User: A phenylalanine near the target's C-terminus is ringed by side chains from two helices of my 91-residue minibinder. The target is a cathepsin propeptide inhibitor domain-containing protein from Leptidea sinapis, possibly just one domain of it.

Target: MATGRSLSEKPHYKLEDAPQLFEKFIKDYDRKYANDEDRKIHYDAFVRSLEKINKANASNTATFDINKFADYTPEESKHLFGLSKRT

Starting binder: SLYDLAKAFINNAEFAMKKDPKKIDDIVALFLNFLIMNDFDEEEAKEAKPEIKRAKKLIRKLRKMKKISKKTKKTLDNIEKALDDIEKAHQ

Predicted structure:
């Protein structure tokens, strides 16, 4: 039985749905994790992203949604951004 | 810090505009993700004000590029709104 609403509307994600949302995210973006610990780290980061998306959509004029970086930890994001060819 | 984040965005986007325009979509998506994932205090917002102004100018320039996708245009608009919201939250 399908749970939740169409993703074409302004997003709001119930955190109890996070496991199913993460499975869909993994499939949609072809995410691969080294082991169970690595998967859990990124799941926790994904859940934090859902929380931030909900908060931002409630308090901002902008619209935020899941993107390809939704499972990135802060450290991974800083590494990618800071280590790109800026010199 | 927000200053460093804005500076990194500017540097990466300017490089991509010149050398690898295909990466602009990822750069803007990553920047937006940073803005929503981090809380910035009043001191950070104040210190970053000059770089935020520069980032907004670059966003408008990026929006005018001929081969910019609709998705990237929307992402750029959301970034500008997010930057405005950060500044207003600390006035």
């Amino acid at each position: 039985m399908a749970t939740g609403r169409s993703l074409s509307e302004k997003p709001h994600y119930k955190l109890e749905d996070a496991p199913q949302l993460f499975e869909k995210f993994i499939k949609d973006y072809d995410r691969k994790y080294a082991n169970d610990e690595d998967r859990k780290i990124h799941y926790d980061a994904f859940v934090r992203s859902l929380e931030k998306i909900n908060k931002a959509n409630a308090s901002n004029t902008a619209t935020f949604d899941i993107n390809k970086f939704a499972d990135y930890t802060p450290e991974e994001s800083k590494h990618l951004f800071g280590l790109s060819k800026r010199t | 810090s927000l200053y460093d984040l804005a500076k990194a965005f500017i540097n990466n986007a300017e490089f991509a505009m010149k050398k690898d325009p295909k990466k602009i979509d990822d750069i803007v998506a990553l920047f937006l993700n940073f803005l929503i994932m981090n809380d910035f205090d009043e001191e950070e917002a104040k210190e970053a004000k000059p770089e935020i102004k520069r980032a907004k100018k670059l966003i408008r320039k990026l929006r005018k590029m001929k081969k910019i996708s609709k998705k990237t245009k929307k992402t750029l608009d959301n970034i500008e709104k997010a930057l405005d919201d950060i500044e207003k939250a600390h006035q």

How do they meet?

Advisor: Every structure and outcome here is computed, and none is measured. That residue is the target's Phe81, cradled by binder helices 1 and 2. Helix 2 also covers the target's Phe69 and forms salt bridges with Lys52 and Lys68, while helices 2 and 4 flank the target's Phe64.

User: What do A8F and F31Y do as a first step?

Advisor: They are expected to reduce affinity, so the starting design remains the current lead. In binder helix 1, Phe8 reaches the target's Leu83 as well as Phe81, but Tyr31 in helix 2 only grazes Phe81. The binder's Leu5, Asn12 and Ile27 also lose their packing against that ring, suggesting that added bulk disturbs the cradle.

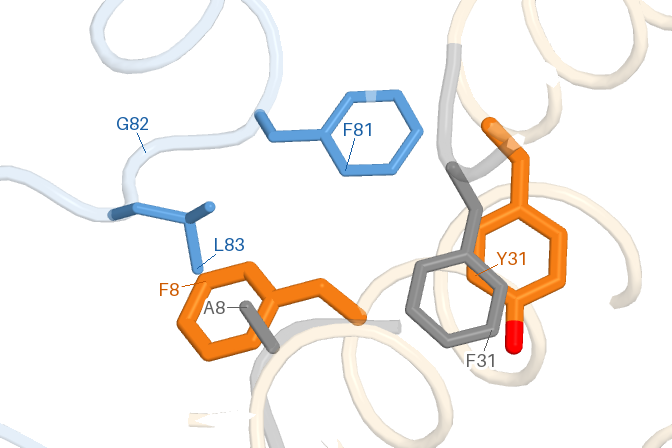
A8F and F31Y near the target's Phe81 and Leu83, with old side chains gray, new ones orange and target residues blue. Here and below, any dashes link polar atoms that lie close in one sampled model; the discussion ignores those that don't recur across predictions.

User: What about D85N in helix 4?

Advisor: Computed binding is about level, and Asp85 stays. The amide trades a hydrogen bond to the backbone of the target's Thr61 for one to Asn60, so the negative charge seems dispensable.

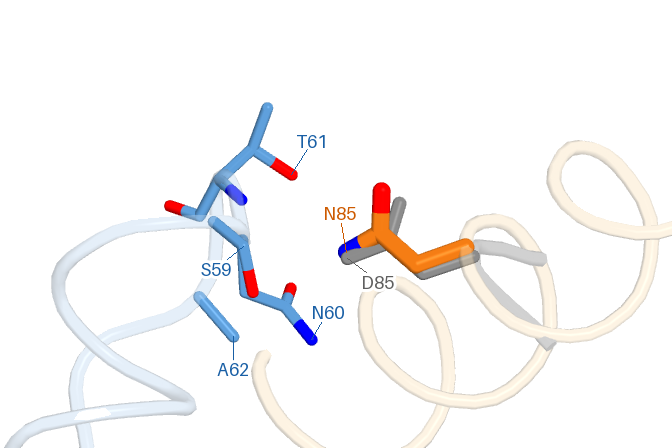
D85N beside the target's Asn60, Thr61 and Ala62.

User: And I27L with L30Y, both in helix 2?

Advisor: The pair comes out behind in the prediction and is dropped. Leu27 still meets the target's Phe81. Tyr30 keeps leucine's contacts with the target's Phe69, Ser77, Leu80 and Phe81, adding a hydrogen bond to the Ser77 backbone. However, the binder's Phe34 loses the target's Lys78 and Phe81, perhaps displaced by its larger neighbor.

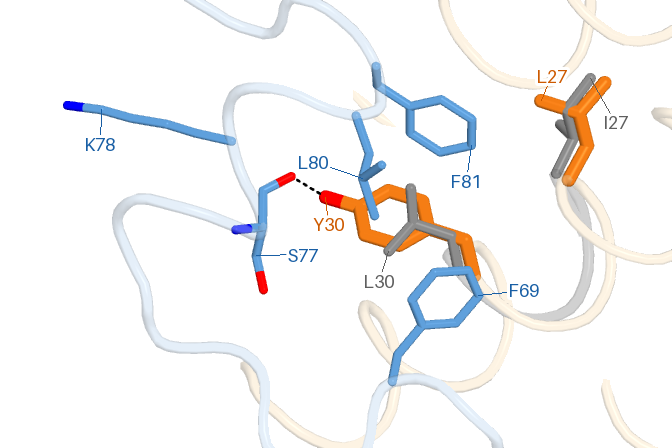
I27L and L30Y with the target's Phe69, Ser77, Leu80 and Phe81.

User: How do D4Y and N33Q fare?

Advisor: They give a predicted gain and enter the current lead. In helix 2, Asn33 only skimmed the target, whereas the longer Gln33 hydrogen-bonds to the target's Ser49 and lies against Phe69. The binder's Ile36 and Asp85 also gain contacts. Position 4 has no stable contact before or after, so glutamine's reach is the likelier cause, though this step cannot separate them.

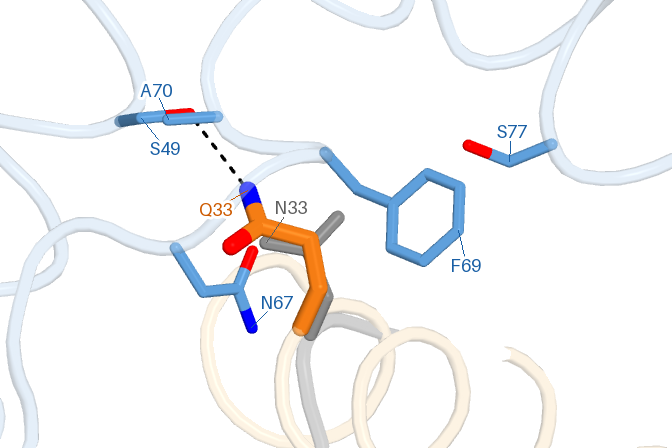
N33Q among the target's Ser49, Asn67 and Phe69.

User: What happens with D26P and D39N?

Advisor: Computed binding goes down sharply, and neither is kept. Pro26 retains contact with the target's Phe69 but gives up the salt bridge to Lys68, while Asn39, in a binder loop, loses the one to the target's Lys52. Proline may also strain helix 2, and the share of each mutation is unknown.

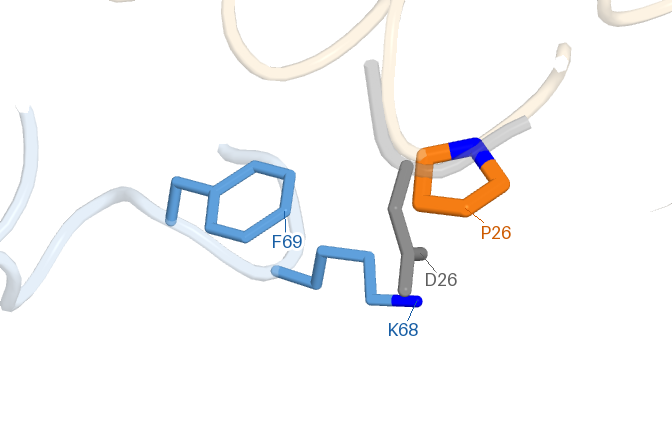
D26P next to the target's Lys68 and Phe69.

User: Suppose the mutations are L30W and M37T.

Advisor: That is a predicted loss, so the current lead stands. Trp30 hydrogen-bonds to the backbone of the target's Ser77, but the binder's Phe31 loses the target's Phe81. Further along helix 2, Met37 stretched across the target's Arg48, Ser49 and Lys52, a surface threonine hardly reaches. Crowding at one position and lost reach at the other could both contribute.

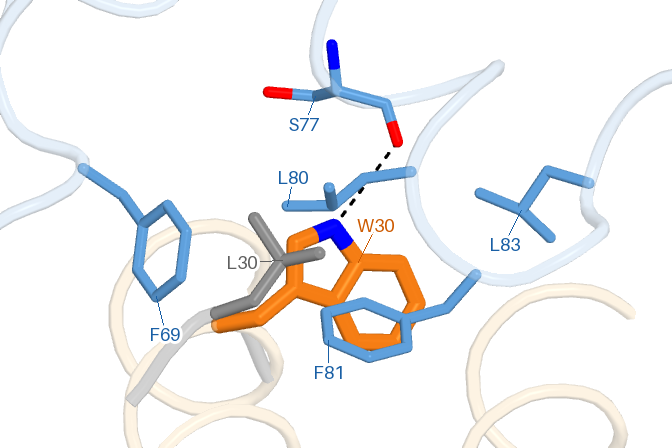
L30W with the target's Phe69, Ser77, Leu80 and Phe81.

User: And F15R with L30M?

Advisor: The prediction hardly moves, and neither is adopted. Position 15 in helix 1 makes no lasting target contact either way. Flexible, hydrophobic Met30 lets go of the target's Ser77 but still covers Phe69, Leu80 and Phe81, apparently a fair substitute for leucine.

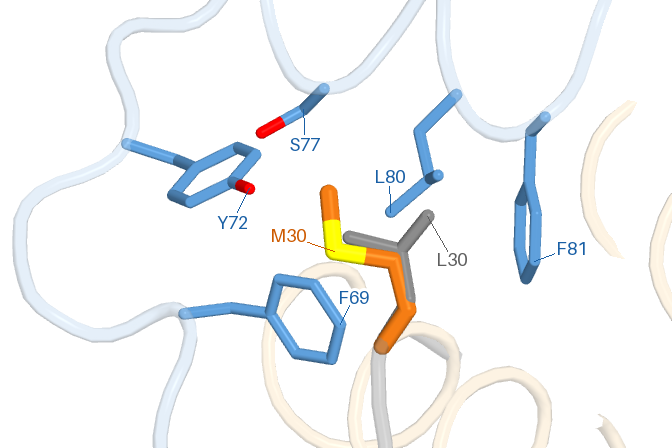
L30M amid the target's Phe69, Ser77, Leu80 and Phe81.

User: What does L32S do alone?

Advisor: It is expected to enhance affinity and joins the current lead. Leu32 in helix 2 rested against the target's Phe64, while serine only brushes Phe64 and Asn67. The binder's Asn78 gains the target's Ala62, and the binder's Asp85 loses some contacts with that loop. The contacts do not readily explain the gain, though a smaller residue may let helix 4 settle differently.

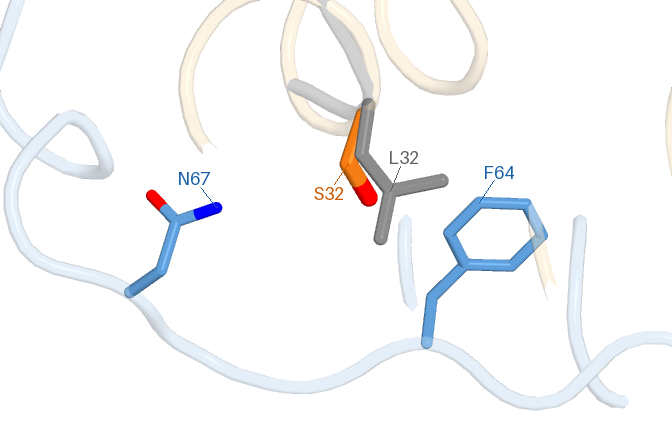
L32S beside the target's Phe64 and Asn67.

User: How about A8L and M37A?

Advisor: Computed binding goes down, and both are discarded. Ala8 touched the target's Phe81 and Leu83, but leucine finds no stable contact. Ala37 gives up methionine's hold on the target's Arg48 and Ser49 and scarcely reaches Lys52. Either loss could be responsible.

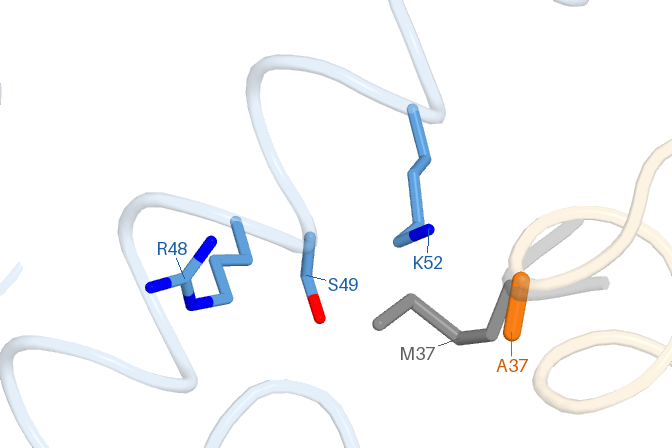
M37A facing the target's Arg48, Ser49 and Lys52.

User: What comes of L30D with F34L?

Advisor: A large predicted loss, which leaves the current lead in place. The binder's Leu30 and Phe34 both bordered the target's Ser77 and Phe81, but this variant cannot be placed reliably, so its contacts are unknown. Burying a short carboxylate in a hydrophobic patch is a plausible cost.

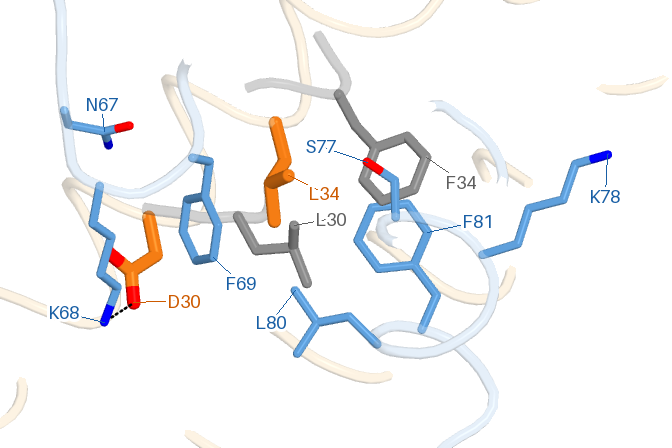
L30D and F34L with the target's Phe69, Ser77, Lys78 and Phe81.

User: And L5V with S32K?

Advisor: This step comes out behind in the prediction and is set aside. Lys32 reaches the target's Phe64 and hydrogen-bonds to the Thr63 backbone, yet the binder's Asn78 loses the target's Ala62. In helix 1, Val5 loses leucine's contact with the target's Phe81. Renewed bulk at 32 or the shorter residue at 5 might explain it.

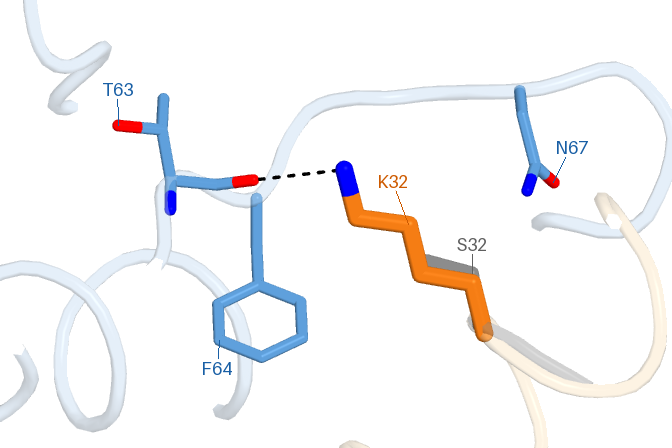
S32K near the target's Thr63, Phe64 and Asn67.

User: What about D26N and L30R?

Advisor: Predicted affinity is roughly unchanged, so neither carries forward. Asn26 replaces the salt bridge to the target's Lys68 with a hydrogen bond. Arg30 keeps the target's Phe69 but loses Ser77, Leu80 and Phe81. The contacts leave it unclear why this costs so little.

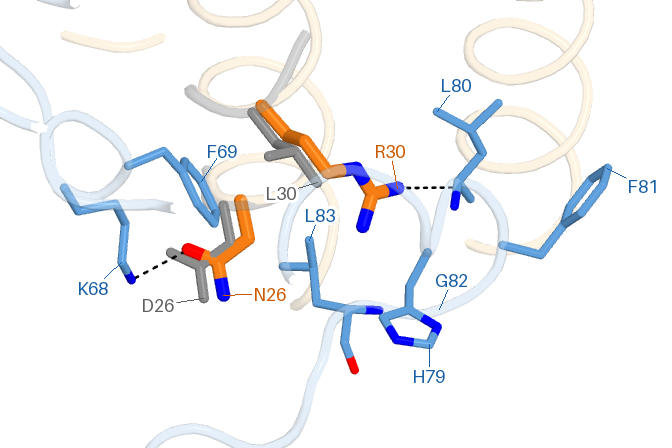
D26N and L30R with the target's Lys68, Phe69, Leu80 and Phe81.

User: How do S32A and P50G compare?

Advisor: They come out about even in the prediction, and the current lead holds. Ala32 rests against the target's Phe64, while position 50 in helix 3 makes no stable target contact. This suggests that small size matters more at 32 than serine's hydroxyl.

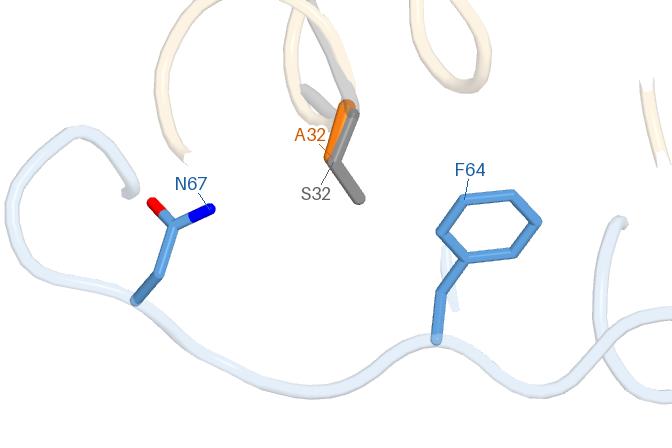
S32A beside the target's Phe64 and Asn67.

User: And L5F with S32R?

Advisor: They are expected to reduce affinity greatly and are dropped. Like lysine, Arg32 meets the target's Phe64 and the Thr63 backbone. Phe5 still touches the target's Phe81, but the binder's Ala8, Phe31 and Phe34 each lose a contact in that region. Bulk at either position may distort the fit.

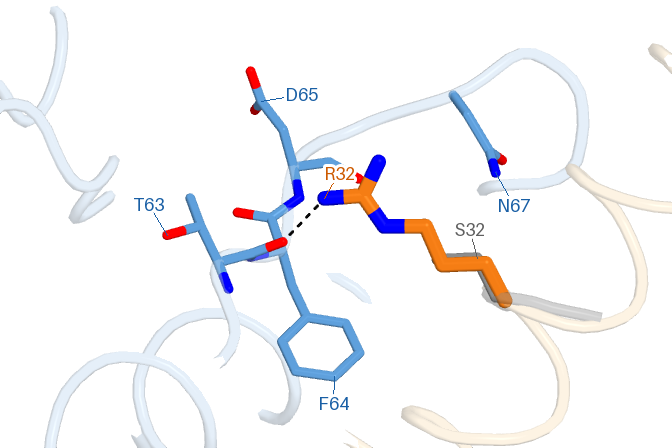
S32R near the target's Thr63, Phe64 and Asp65.

User: What do L5I and A82F do?

Advisor: Computed binding goes up, making this the current lead. In helix 4, Phe82 keeps alanine's contact with the target's Phe64 and extends to Asn60, while the binder's Lys71 gains a hydrogen bond to the target's Tyr29. Ile5 only grazes the target's Phe81. Aromatic packing at 82 is a reasonable explanation, although neither mutation is tested alone.

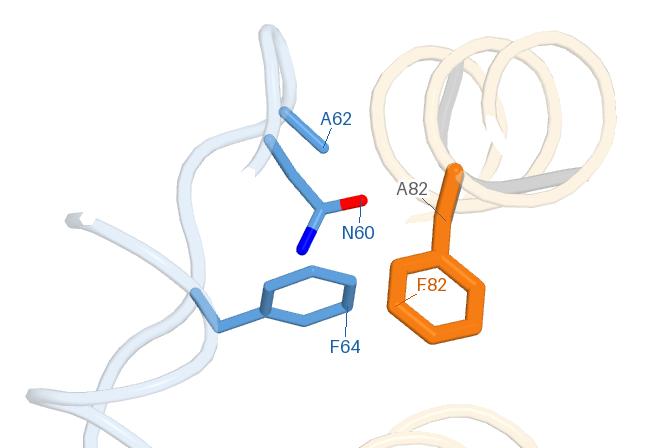
A82F with the target's Asn60, Ala62 and Phe64.

User: What if A8L comes with F34T?

Advisor: It is roughly a predicted tie, and neither is retained. Leu8 touches the target's Phe81 but not Leu83. Thr34 surrenders the ring's contacts with the target's Ser77, Lys78 and Leu83 and only skims Phe81. The thinner packing does not account for the even result.

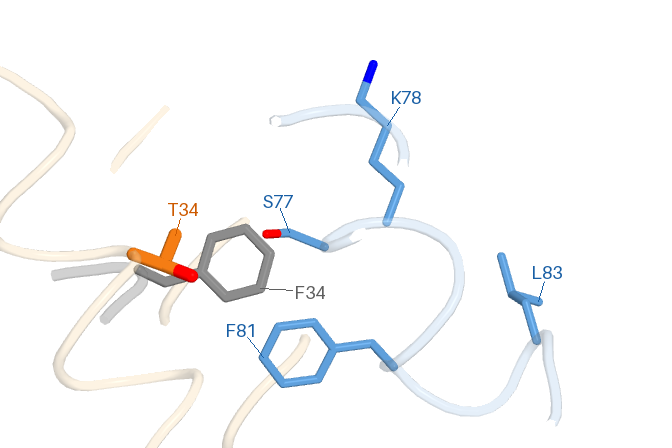
F34T facing the target's Ser77, Lys78, Phe81 and Leu83.

User: And F34M with K74V?

Advisor: The pair comes out ahead in the prediction and becomes part of the current lead. Met34 keeps the target's Ser77, Lys78 and Phe81 while releasing Leu83. The binder's Asn12 and Ile27 regain packing against the target's Phe81, though the hydrogen bond to Tyr29 goes. Methionine's flexibility may let the cradle close, but Val74 in helix 4 could contribute without any stable target contact.

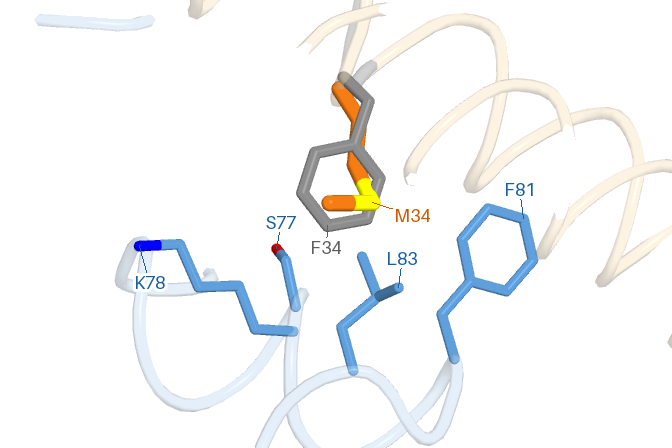
F34M alongside the target's Ser77, Lys78, Phe81 and Leu83.

User: How about D26N with F82Y?

Advisor: Computed binding holds about steady, so the current lead stays. Asn26 again hydrogen-bonds to the target's Lys68 in place of the salt bridge. Tyr82 keeps the target's Phe64 and adds Asn60, suggesting that either ring suits this spot.

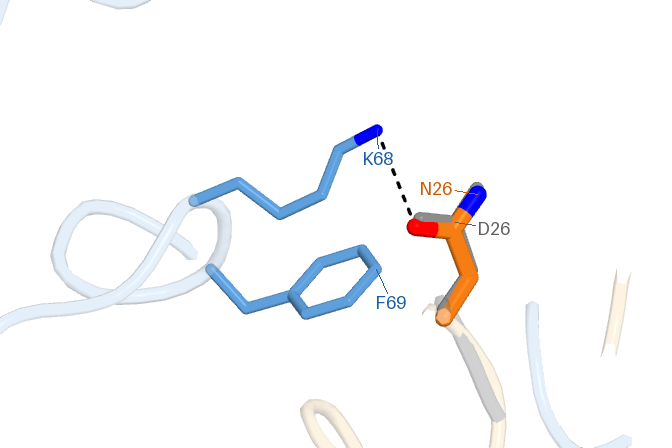
D26N next to the target's Lys68 and Phe69.

User: And F9Q with Q33Y?

Advisor: They bring a predicted loss and are not kept. In helix 1, Gln9 barely reaches the target's Phe81, which Phe9 lay against. Tyr33 still meets the target's Phe69 but hydrogen-bonds to Ser77 instead of Ser49. Both the looser cradle and the redirected bond may matter.

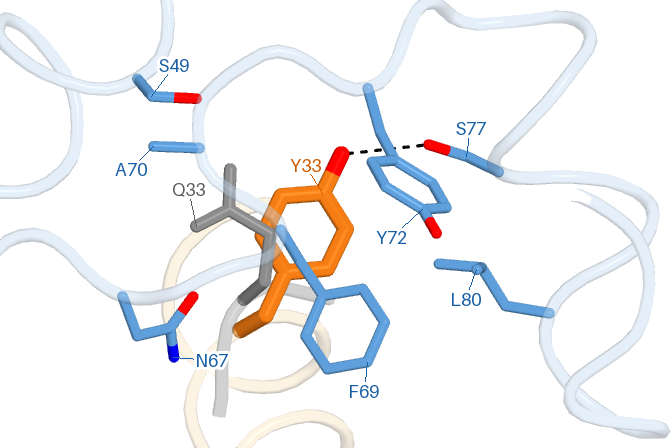
Q33Y among the target's Ser49, Phe69 and Ser77.

User: Which design is best overall, and what does this target want?

Advisor: The design carrying D4Y, L5I, L32S, N33Q, F34M, K74V and A82F comes out far ahead of the start in the prediction, with a confidently modelled interface.

Final binder: SLYYIAKAFINNAEFAMKKDPKKIDDIVALFSQMLIMNDFDEEEAKEAKPEIKRAKKLIRKLRKMKKISKKTKVTLDNIEKFLDDIEKAHQ

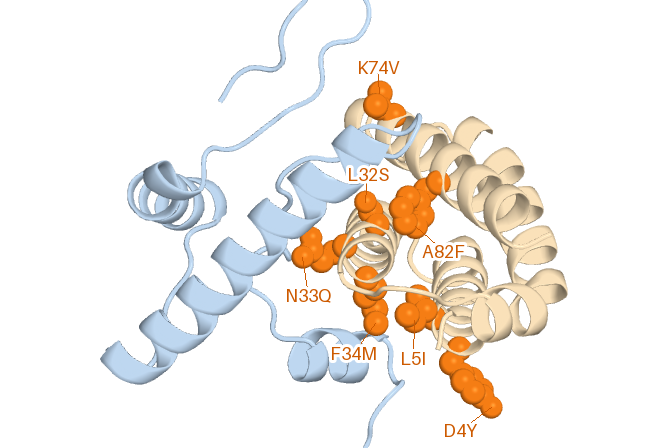
The final complex, with the target pale blue, the binder pale orange and side chains that differ from the start as orange spheres.

The predictions favor a close, largely hydrophobic cradle for the target's Phe81, built from the binder's Ala8, Phe9, Asn12, Ile27, Leu30, Phe31 and Met34. Around the target's Phe64, they favor a small residue at binder position 32 and an aromatic ring at 82, alongside Ile36. The binder's Gln33 and long Met37 suit the surface around the target's Ser49. The binder's Asp39 pairs with the target's Lys52 and Lys55, and either aspartate or asparagine at 26 serves the target's Lys68.

The cautions are less certain because they come from paired mutations. The predictions disfavor aromatic rings or aspartate at binder position 30, long basic residues at 32, short ones at 37, proline at 26 combined with a neutral 39, and most attempts to add bulk around the target's Phe81.